# Mutating a minibinder against ribosomal protein uL6

The target is large ribosomal subunit protein uL6 from Lentisphaerota.

Target sequence: MSRMGKKPITLEAGVKLEISGQDVSVTGPKGTLKYQLPEGITLKQDAAVLHVLREREDDKELKMKHGLVRSLLNAMIVGTSKGFKQELELSGVGYRVQLAGQKLSLSLGFSNTIEYTVPDGVKVTVPDQTHITLESIDKQLVGQVAATIRRFRVPDAYHGKGVRYVGEQITLKEGKKVGA

Starting binder: DSAVRETFAILLAAVRRVDQPDFTVEEAREMIRLFRELIRRKPDYFAEMLRELIDEFEEMVRERQ

Modelled complex:
């Protein structure tokens, strides 16, 4: 029903909501944020799904408040959440990565440098020339970006050279078959 | 994260201002400008909601003109 608003909000793991009348408290790994709902707006929580309800559908001022409250609650959830993190490492002599803004430049042993622009929804850092750290509140997005970067040079079966997830086990084949 | 904190602060101020009976069309236009600027500068995870807010504010501005 339109009283529930346009779309519900999903709480991230580790983020907890406490509702007491018009008082809302959002608690997560980064801290707690509190907010008092304006008159005519209420919340209903169903497991990890949060619905923002308005008293009257035809009240234009309440419609504006409803949209603002939805956006504010989403910002509170994001602001208290730890997010998801994926780390990649480059293995191989001369392999390196540089970061400029959201653009990664990877030297992976090809004749050309590979350039990749990380989507704005993912925070990227390069703590050294062989490691990439990706963070986002969107678990699927961070995973997709990490997989895309790894695919630029999947670790080879003989020496493990390439882009790998930190902690990934690479099963290596024997090197060149040479008599003993 | 300073981008998330800035977005929260702007939205909180907006909700409190809209809740006042003397809220004006001119203030709504200013909020539209701020929301557009946030979309331009911030990661995309707020962009859809901010666009919906802009649409609602623009509708209200049209109705009061």
């Amino acid at each position: 029903m339109s009283r529930m608003g346009k779309k519900p909000i999903t709480l991230e793991a580790g983020v907890k909501l406490e509702i007491s009348g018009q008082d809302v408290s959002v608690t997560g790994p980064k801290g707690t944020l509190k907010y008092q709902l304006p008159e005519g707006i209420t919340l209903k929580q169903d497991a990890a799904v949060l619905h923002v309800l308005r008293e009257r559908e035809d009240d234009k001022e309440l419609k504006m408040k409803h949209g603002l409250v939805r956006s504010l609650l989403n910002a509170m959830i994001v602001g208290t959440s730890k997010g998801f993190k994926q780390e990649l490492e480059l293995s191989g002599v001369g392999y390196r990565v540089q970061l400029a803004g959201q653009k990664l430049s990877l030297s992976l042993g090809f004749s050309n440098t590979i350039e990749y622009t990380v989507p704005d929804g993912v925070k990227v850092t390069v703590p050294d020339q062989t490691h990439i750290t990706l963070e986002s509140i969107d678990k699927q997005l961070v995973g997709q970006v990490a997989a895309t970067i790894r695919r630029f040079r999947v670790p080879d079966a003989y020496h493990g050279k390439g882009v790998r997830y930190v902690g990934e086990q690479i099963t290596l084949k024997e090197g060149k078959k040479v008599g003993a | 994260d300073s981008a998330v904190r800035e977005t929260f602060a702007i939205l909180l101020a907006a909700v409190r201002r809209v809740d006042q009976p003397d809220f004006t069309v001119e203030e709504a236009r200013e909020m539209i400008r701020l929301f557009r600027e946030l979309i331009r500068r911030k990661p995309d995870y707020f962009a859809e909601m901010l666009r919906e807010l802009i649409d609602e504010f623009e509708e209200m501005v049209r109705e009061r003109q």

All structures and binding outcomes here come from prediction rather than experiment.

## Mutant 1

The binder mutations are Val18 to Met, Tyr45 to Asn, Glu56 to Asp and Met60 to Ile, and predicted binding goes down sharply from the baseline, the starting design.

Originally, binder Val18 and Met60 both touch target Met64, Tyr45 covers target Val78 and Ile137, and Glu56 lies against target Lys63. The mutant cannot be placed reliably. Trading an aromatic ring for a small amide may uncover nonpolar surface, but the mutations cannot be judged separately.

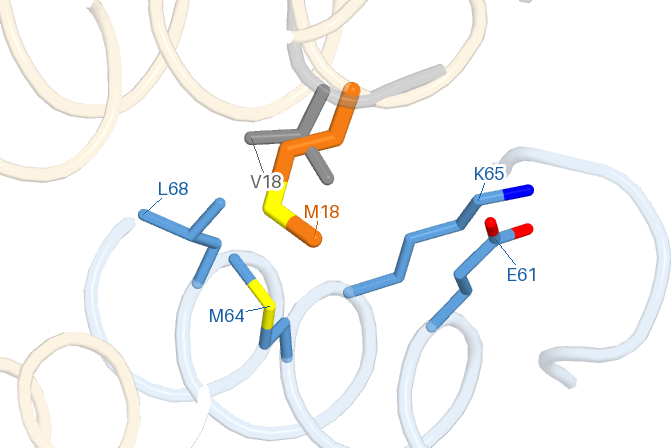
Val18 to Met, overlaid on the baseline pose near target Met64 and Leu68, with the old side chain gray, the new orange and target residues blue. Throughout, dashed lines are the polar contacts of just the one model drawn; only those that persist from model to model count as bonds in the text.

## Mutant 2

The computed binding call for Ala14 to Asp, Leu53 to His, Phe57 to Met and Glu59 to Lys is a large loss.

In the baseline, binder Ala14, Leu53 and Phe57 gather around target Leu68, while Glu59 pairs with target Lys63. No dependable pose emerges for the mutant. Polar groups probably suit the leucine poorly, and the new lysine may repel its former partner.

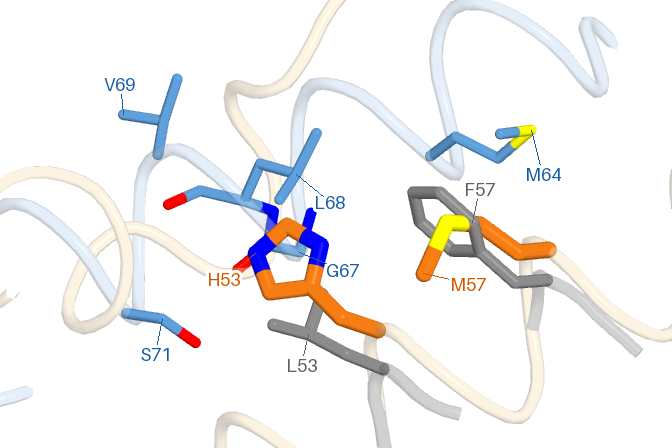
Leu53 to His and Phe57 to Met, overlaid on the baseline pose near target Met64, Gly67 and Leu68.

## Mutant 3

With Asp19 to Pro, Phe23 to Val, Phe46 to Tyr and Leu53 to Val, predicted binding trails far behind the baseline's.

Binder Asp19 normally forms a salt bridge with target Lys65, and Phe46 rests on target Ala75 and Val78. The new contacts are too uncertain to read. Proline removes the charge and may distort helix 1, while the smaller valines may fall short of target Met64 and Leu68.

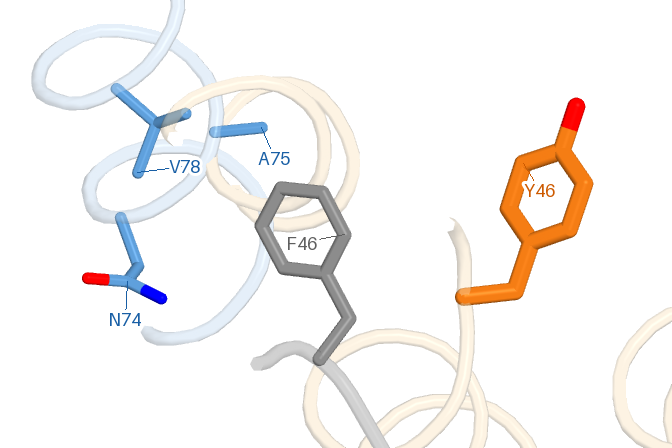
Phe46 to Tyr, overlaid on the baseline pose near target Asn74, Ala75 and Val78.

## Mutant 4

The predicted outcome of Phe8 to Arg and Met60 to Phe is a gain in binding.

Binder Phe8 touches target Leu72 and Met76, whereas Arg8 lies against target Leu33, Ala75 and Met76. Arginine's long hydrocarbon stem can cover nonpolar surface while its charged tip stays solvated. Binder Phe60 keeps the contact with target Met64, perhaps offering it a broader, stiffer face. Either mutation could be responsible, and both enter the baseline.

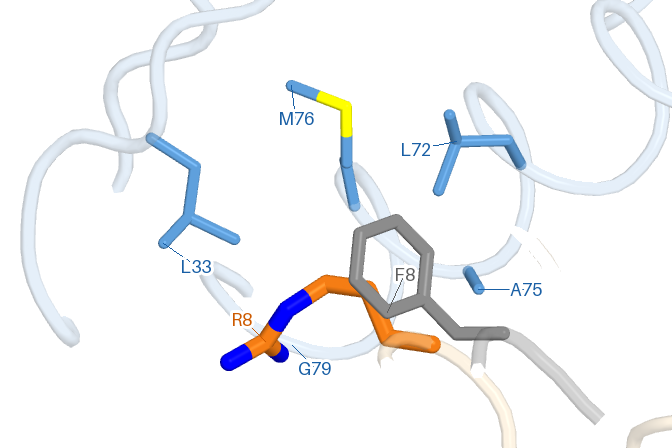
Phe8 to Arg beside target Leu33, Leu72, Ala75 and Met76.

## Mutant 5

This mutant carries Phe46 to His and Met49 to Gln; its modelled binding is greatly diminished.

Binder His46 exchanges packing against target Ala75 and Val78 for a hydrogen bond to target Asn74. Binder Gln49 only grazes target Ser71 and Asn74, where methionine sits snugly, and the salt bridge from Glu59 to target Lys63 disappears. The hydrogen bond apparently cannot repay these losses.

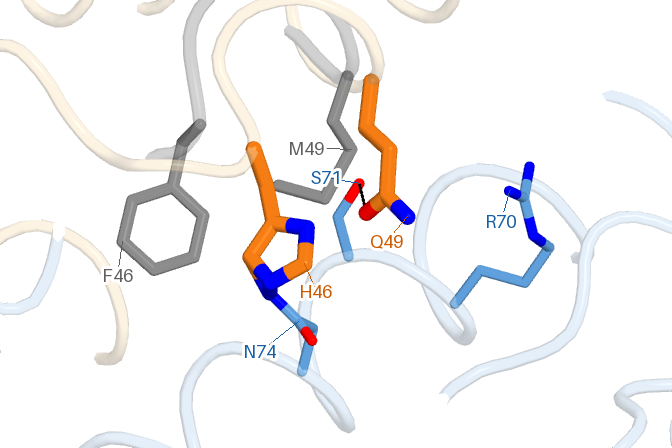
Phe46 to His and Met49 to Gln near target Ser71 and Asn74, with the old binder overlaid on the new pose.

## Mutant 6

For Val4 to Ile, Thr7 to Ile, Val15 to Ile and Glu63 to Asp, the computed verdict is beneficial.

Binder Ile4 reaches beyond target Val78 to target Gly79 and Ile137, and Ile15 adds target Leu72 to its contacts with target Leu68 and Val69. An extra carbon plausibly fills spare room at each site. Binder Ile7, like the threonine, has no lasting target contact, and Asp63 keeps the salt bridge to target Lys60 but loses the accompanying packing. Binder Arg8 also picks up target Leu72, and Phe46 target Ile137. All four mutations join the baseline, their individual shares unknown.

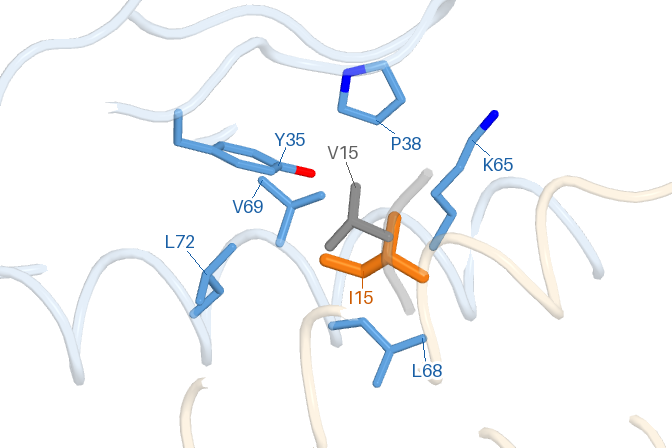
Val15 to Ile beside target Leu68, Val69 and Leu72.

## Mutant 7

On changing Ser2 to Phe and Glu27 to Asp, predicted binding stays put.

Neither position engages the target steadily, before or after, so the added ring presumably has nothing to cover. Binder Val18 and Asp19 lose some packing around target Met64 and Lys65 at no evident cost. The baseline is retained.

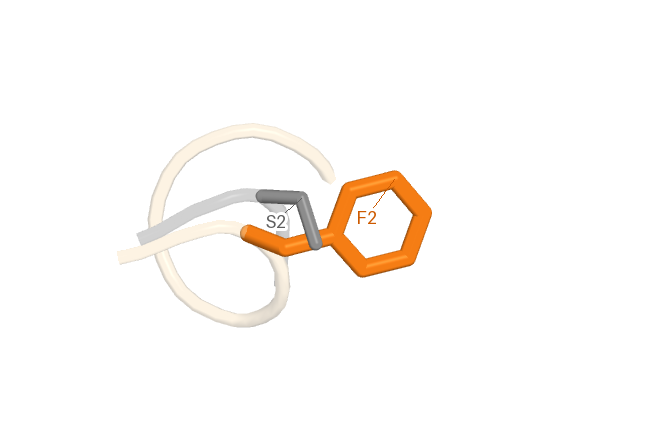
Ser2 to Phe, with no target residue near enough to draw.

## Mutant 8

The predicted binding call for Arg8 to Gln and Glu56 to Leu is essentially no change.

Binder Gln8 gives up target Leu33 and Met76 but hydrogen-bonds to the backbone of target Ala75, possibly an even trade. Binder Leu56 leans on target Lys63 as glutamate does, suggesting that this contact needs no charge. Neither mutation is kept.

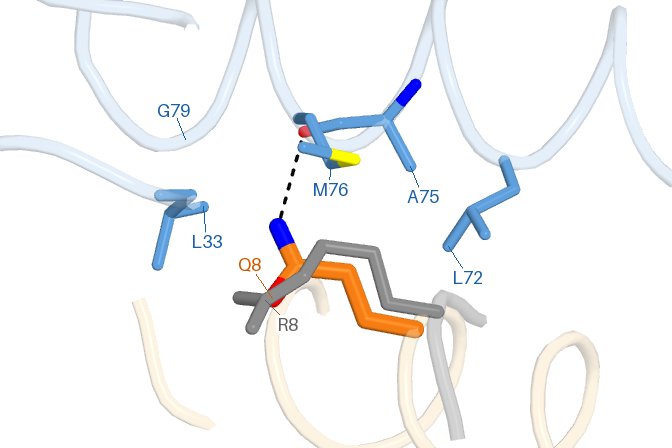
Arg8 to Gln beside target Leu33, Leu72, Ala75 and Met76.

## Mutant 9

With Ala13 to Glu and Asp19 to Glu, modelled binding resembles that of the baseline.

Binder position 13 has no stable target partner in either form. Binder Glu19 preserves the packing and salt bridge with target Lys65, whose flexible side chain probably accommodates the longer acid. The baseline stands.

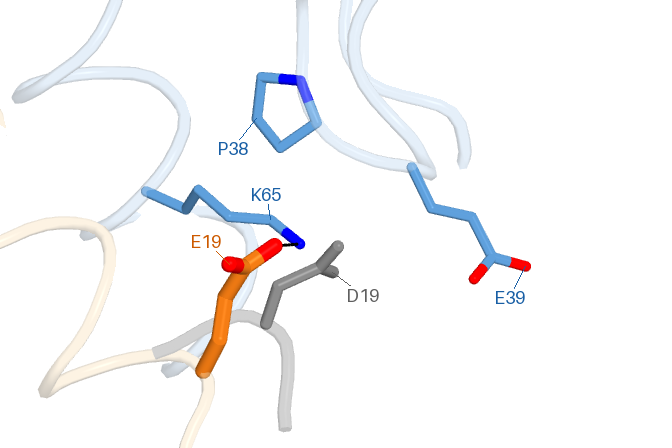
Asp19 to Glu beside target Pro38, Glu39 and Lys65.

## Mutant 10

The expected outcome of Glu48 to Tyr and Met49 to Leu is a loss of binding.

Binder Tyr48 forfeits the salt bridge to target Lys7 and merely brushes target Asp120 and Gly121. At binder position 49, contact shifts from target Ser71 to Asn74. The missing charge pair, a poorer fit of branched leucine, or both could account for the decline.

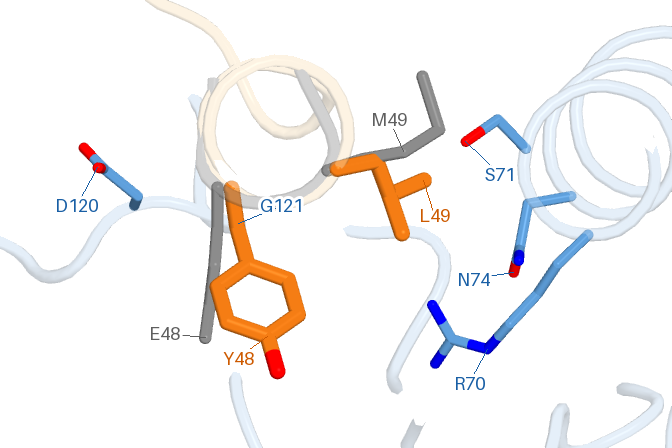
Glu48 to Tyr and Met49 to Leu near target Ser71, Asn74, Asp120 and Gly121, with the old binder overlaid on the new pose.

## Mutant 11

This mutant combines Asp19 to Glu with Asp55 to Glu; predicted binding is preserved.

Binder Glu19 again pairs with target Lys65, and binder position 55 still makes no persistent target contact. Either acid seems adequate opposite this lysine. Neither mutation is adopted.

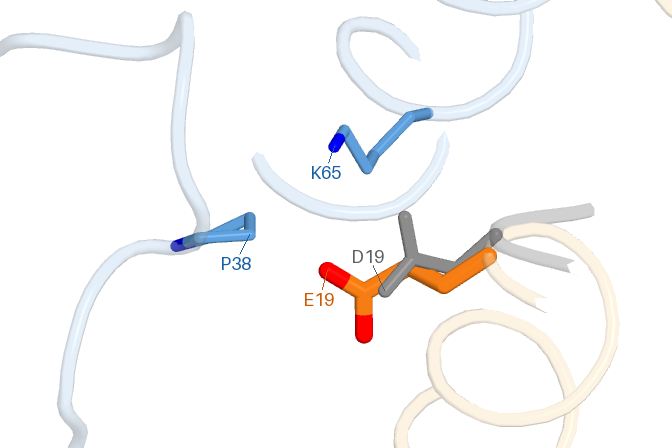
Asp19 to Glu beside target Pro38 and Lys65.

## Mutant 12

For Arg8 to Phe, Tyr45 to Leu, Phe46 to Ile and Glu56 to Phe, the computed verdict is strongly detrimental.

In the baseline, binder Tyr45 and Phe46 together cover target Ala75, Val78, Ile137 and Asp138. The mutant has no trustworthy pose. Since the starting design docks with Phe8, that reversion seems an incomplete explanation. Branched side chains may replace the neighboring rings poorly, though added bulk against target Lys63 could also matter.

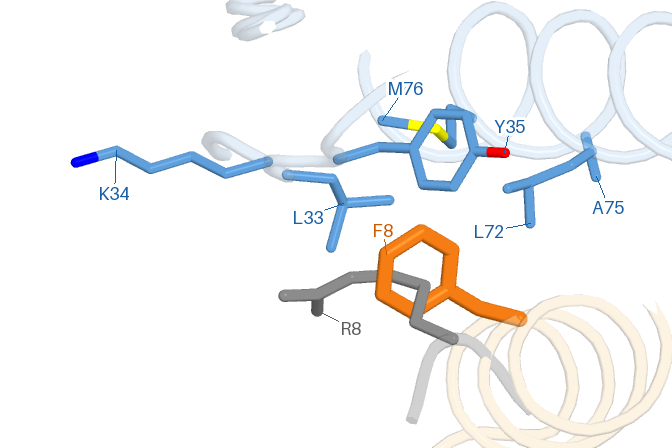
Arg8 to Phe beside target Leu33, Tyr35, Leu72 and Met76.

## Mutant 13

With Ile15 to Trp, Phe46 to Trp, Glu48 to Gln and Glu59 to Tyr, predicted binding falls far below the baseline's.

The binder's placement becomes uncertain. Tryptophan may be too large where binder Ile15 fits among target Leu68, Val69 and Leu72, or where Phe46 meets target Ala75 and Ile137. The other mutations remove acids that pair with target Lys7, Lys60 and Lys63.

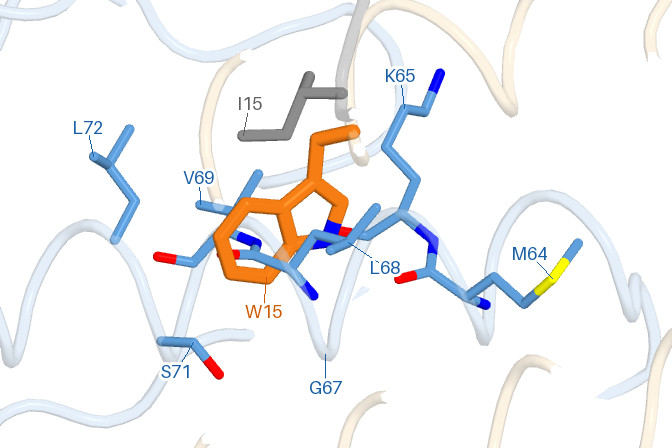
Ile15 to Trp, overlaid on the baseline pose near target Leu68, Val69 and Leu72.

## Mutant 14

The computed binding call for Glu27 to Asp, Leu34 to Lys, Glu48 to Asp and Glu56 to Leu is no real change.

Binder positions 27 and 34, in helix 2, remain without steady target partners. Binder Asp48 loses the salt bridge to target Lys7, and Glu59 lets go of target Lys60, while Leu56 adds target Met64. Either these bridges contribute little or the new packing offsets them. The baseline is unchanged.

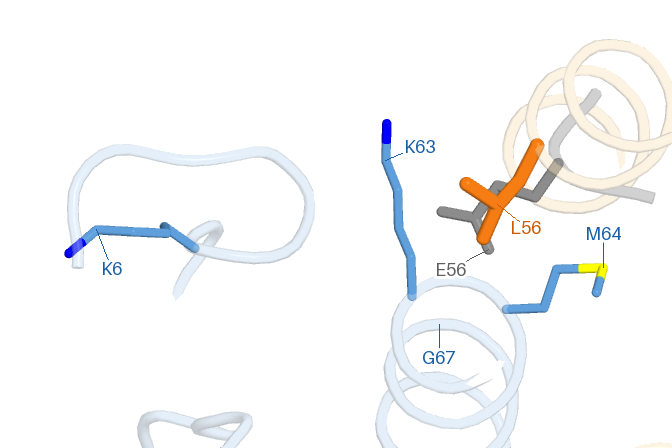
Glu56 to Leu beside target Lys63, Met64 and Gly67.

## Mutant 15

With Glu56 to Ile and Phe57 to Met, expected binding roughly matches the baseline's.

Binder Ile56 touches target Met64 as well as Lys63, and Met57 keeps the ring's partners, target Met64 and Leu68. Binder Phe35 also reaches target Leu68. The contacts do not explain why this extra packing brings no advantage, and the mutations are not kept.

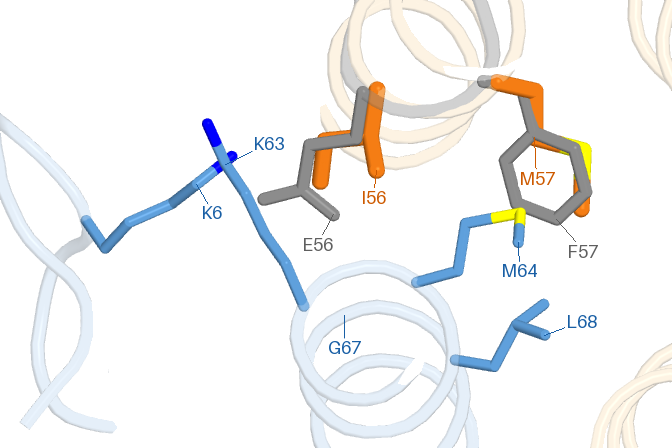
Glu56 to Ile and Phe57 to Met beside target Lys63, Met64 and Leu68.

## What the target asks of a binder

The best design is mutant 6, which differs from the start by Val4 to Ile, Thr7 to Ile, Phe8 to Arg, Val15 to Ile, Met60 to Phe and Glu63 to Asp. It is predicted to bind far better, with a confidently modelled interface.

Final binder: DSAIREIRAILLAAIRRVDQPDFTVEEAREMIRLFRELIRRKPDYFAEMLRELIDEFEEFVRDRQ

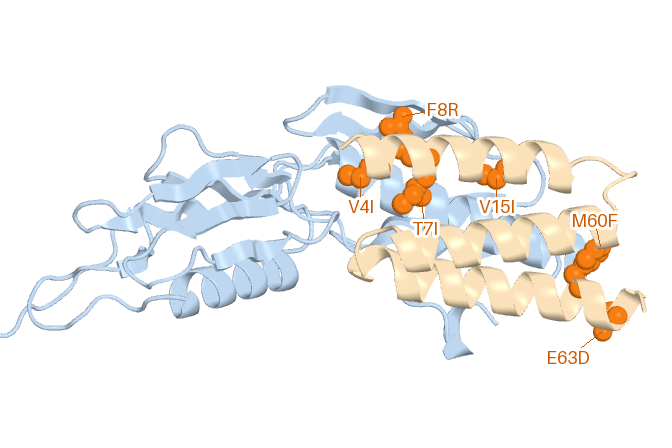
The final complex, with the target pale blue, the binder pale orange and side chains that differ from the start as orange spheres.

The predictions favor nonpolar faces on binder helices 1 and 3 that cover the target helix from Met64 to Val78. Binder Leu11, Leu12, Ala14, Val18 and Leu53 line this surface, along with phenylalanine or methionine at 57. Improvements accompany isoleucine at 4 and 15, phenylalanine at 60 and arginine at 8, where glutamine also serves. Binder Tyr45, Phe46, Met49 and Leu53 appear best left alone: every mutant altering them fares worse, although none changes one in isolation.

Around this core, the models favor acids at binder positions 19, 52, 59 and 63, facing target Lys65, Arg70, Lys63 and Lys60. The bridge from binder position 48 appears dispensable in at least one setting, and position 56 accepts glutamate, leucine or isoleucine. The predictions disfavor combinations that make the core more polar, shrink its side chains, crowd it with tryptophan or put proline at 19.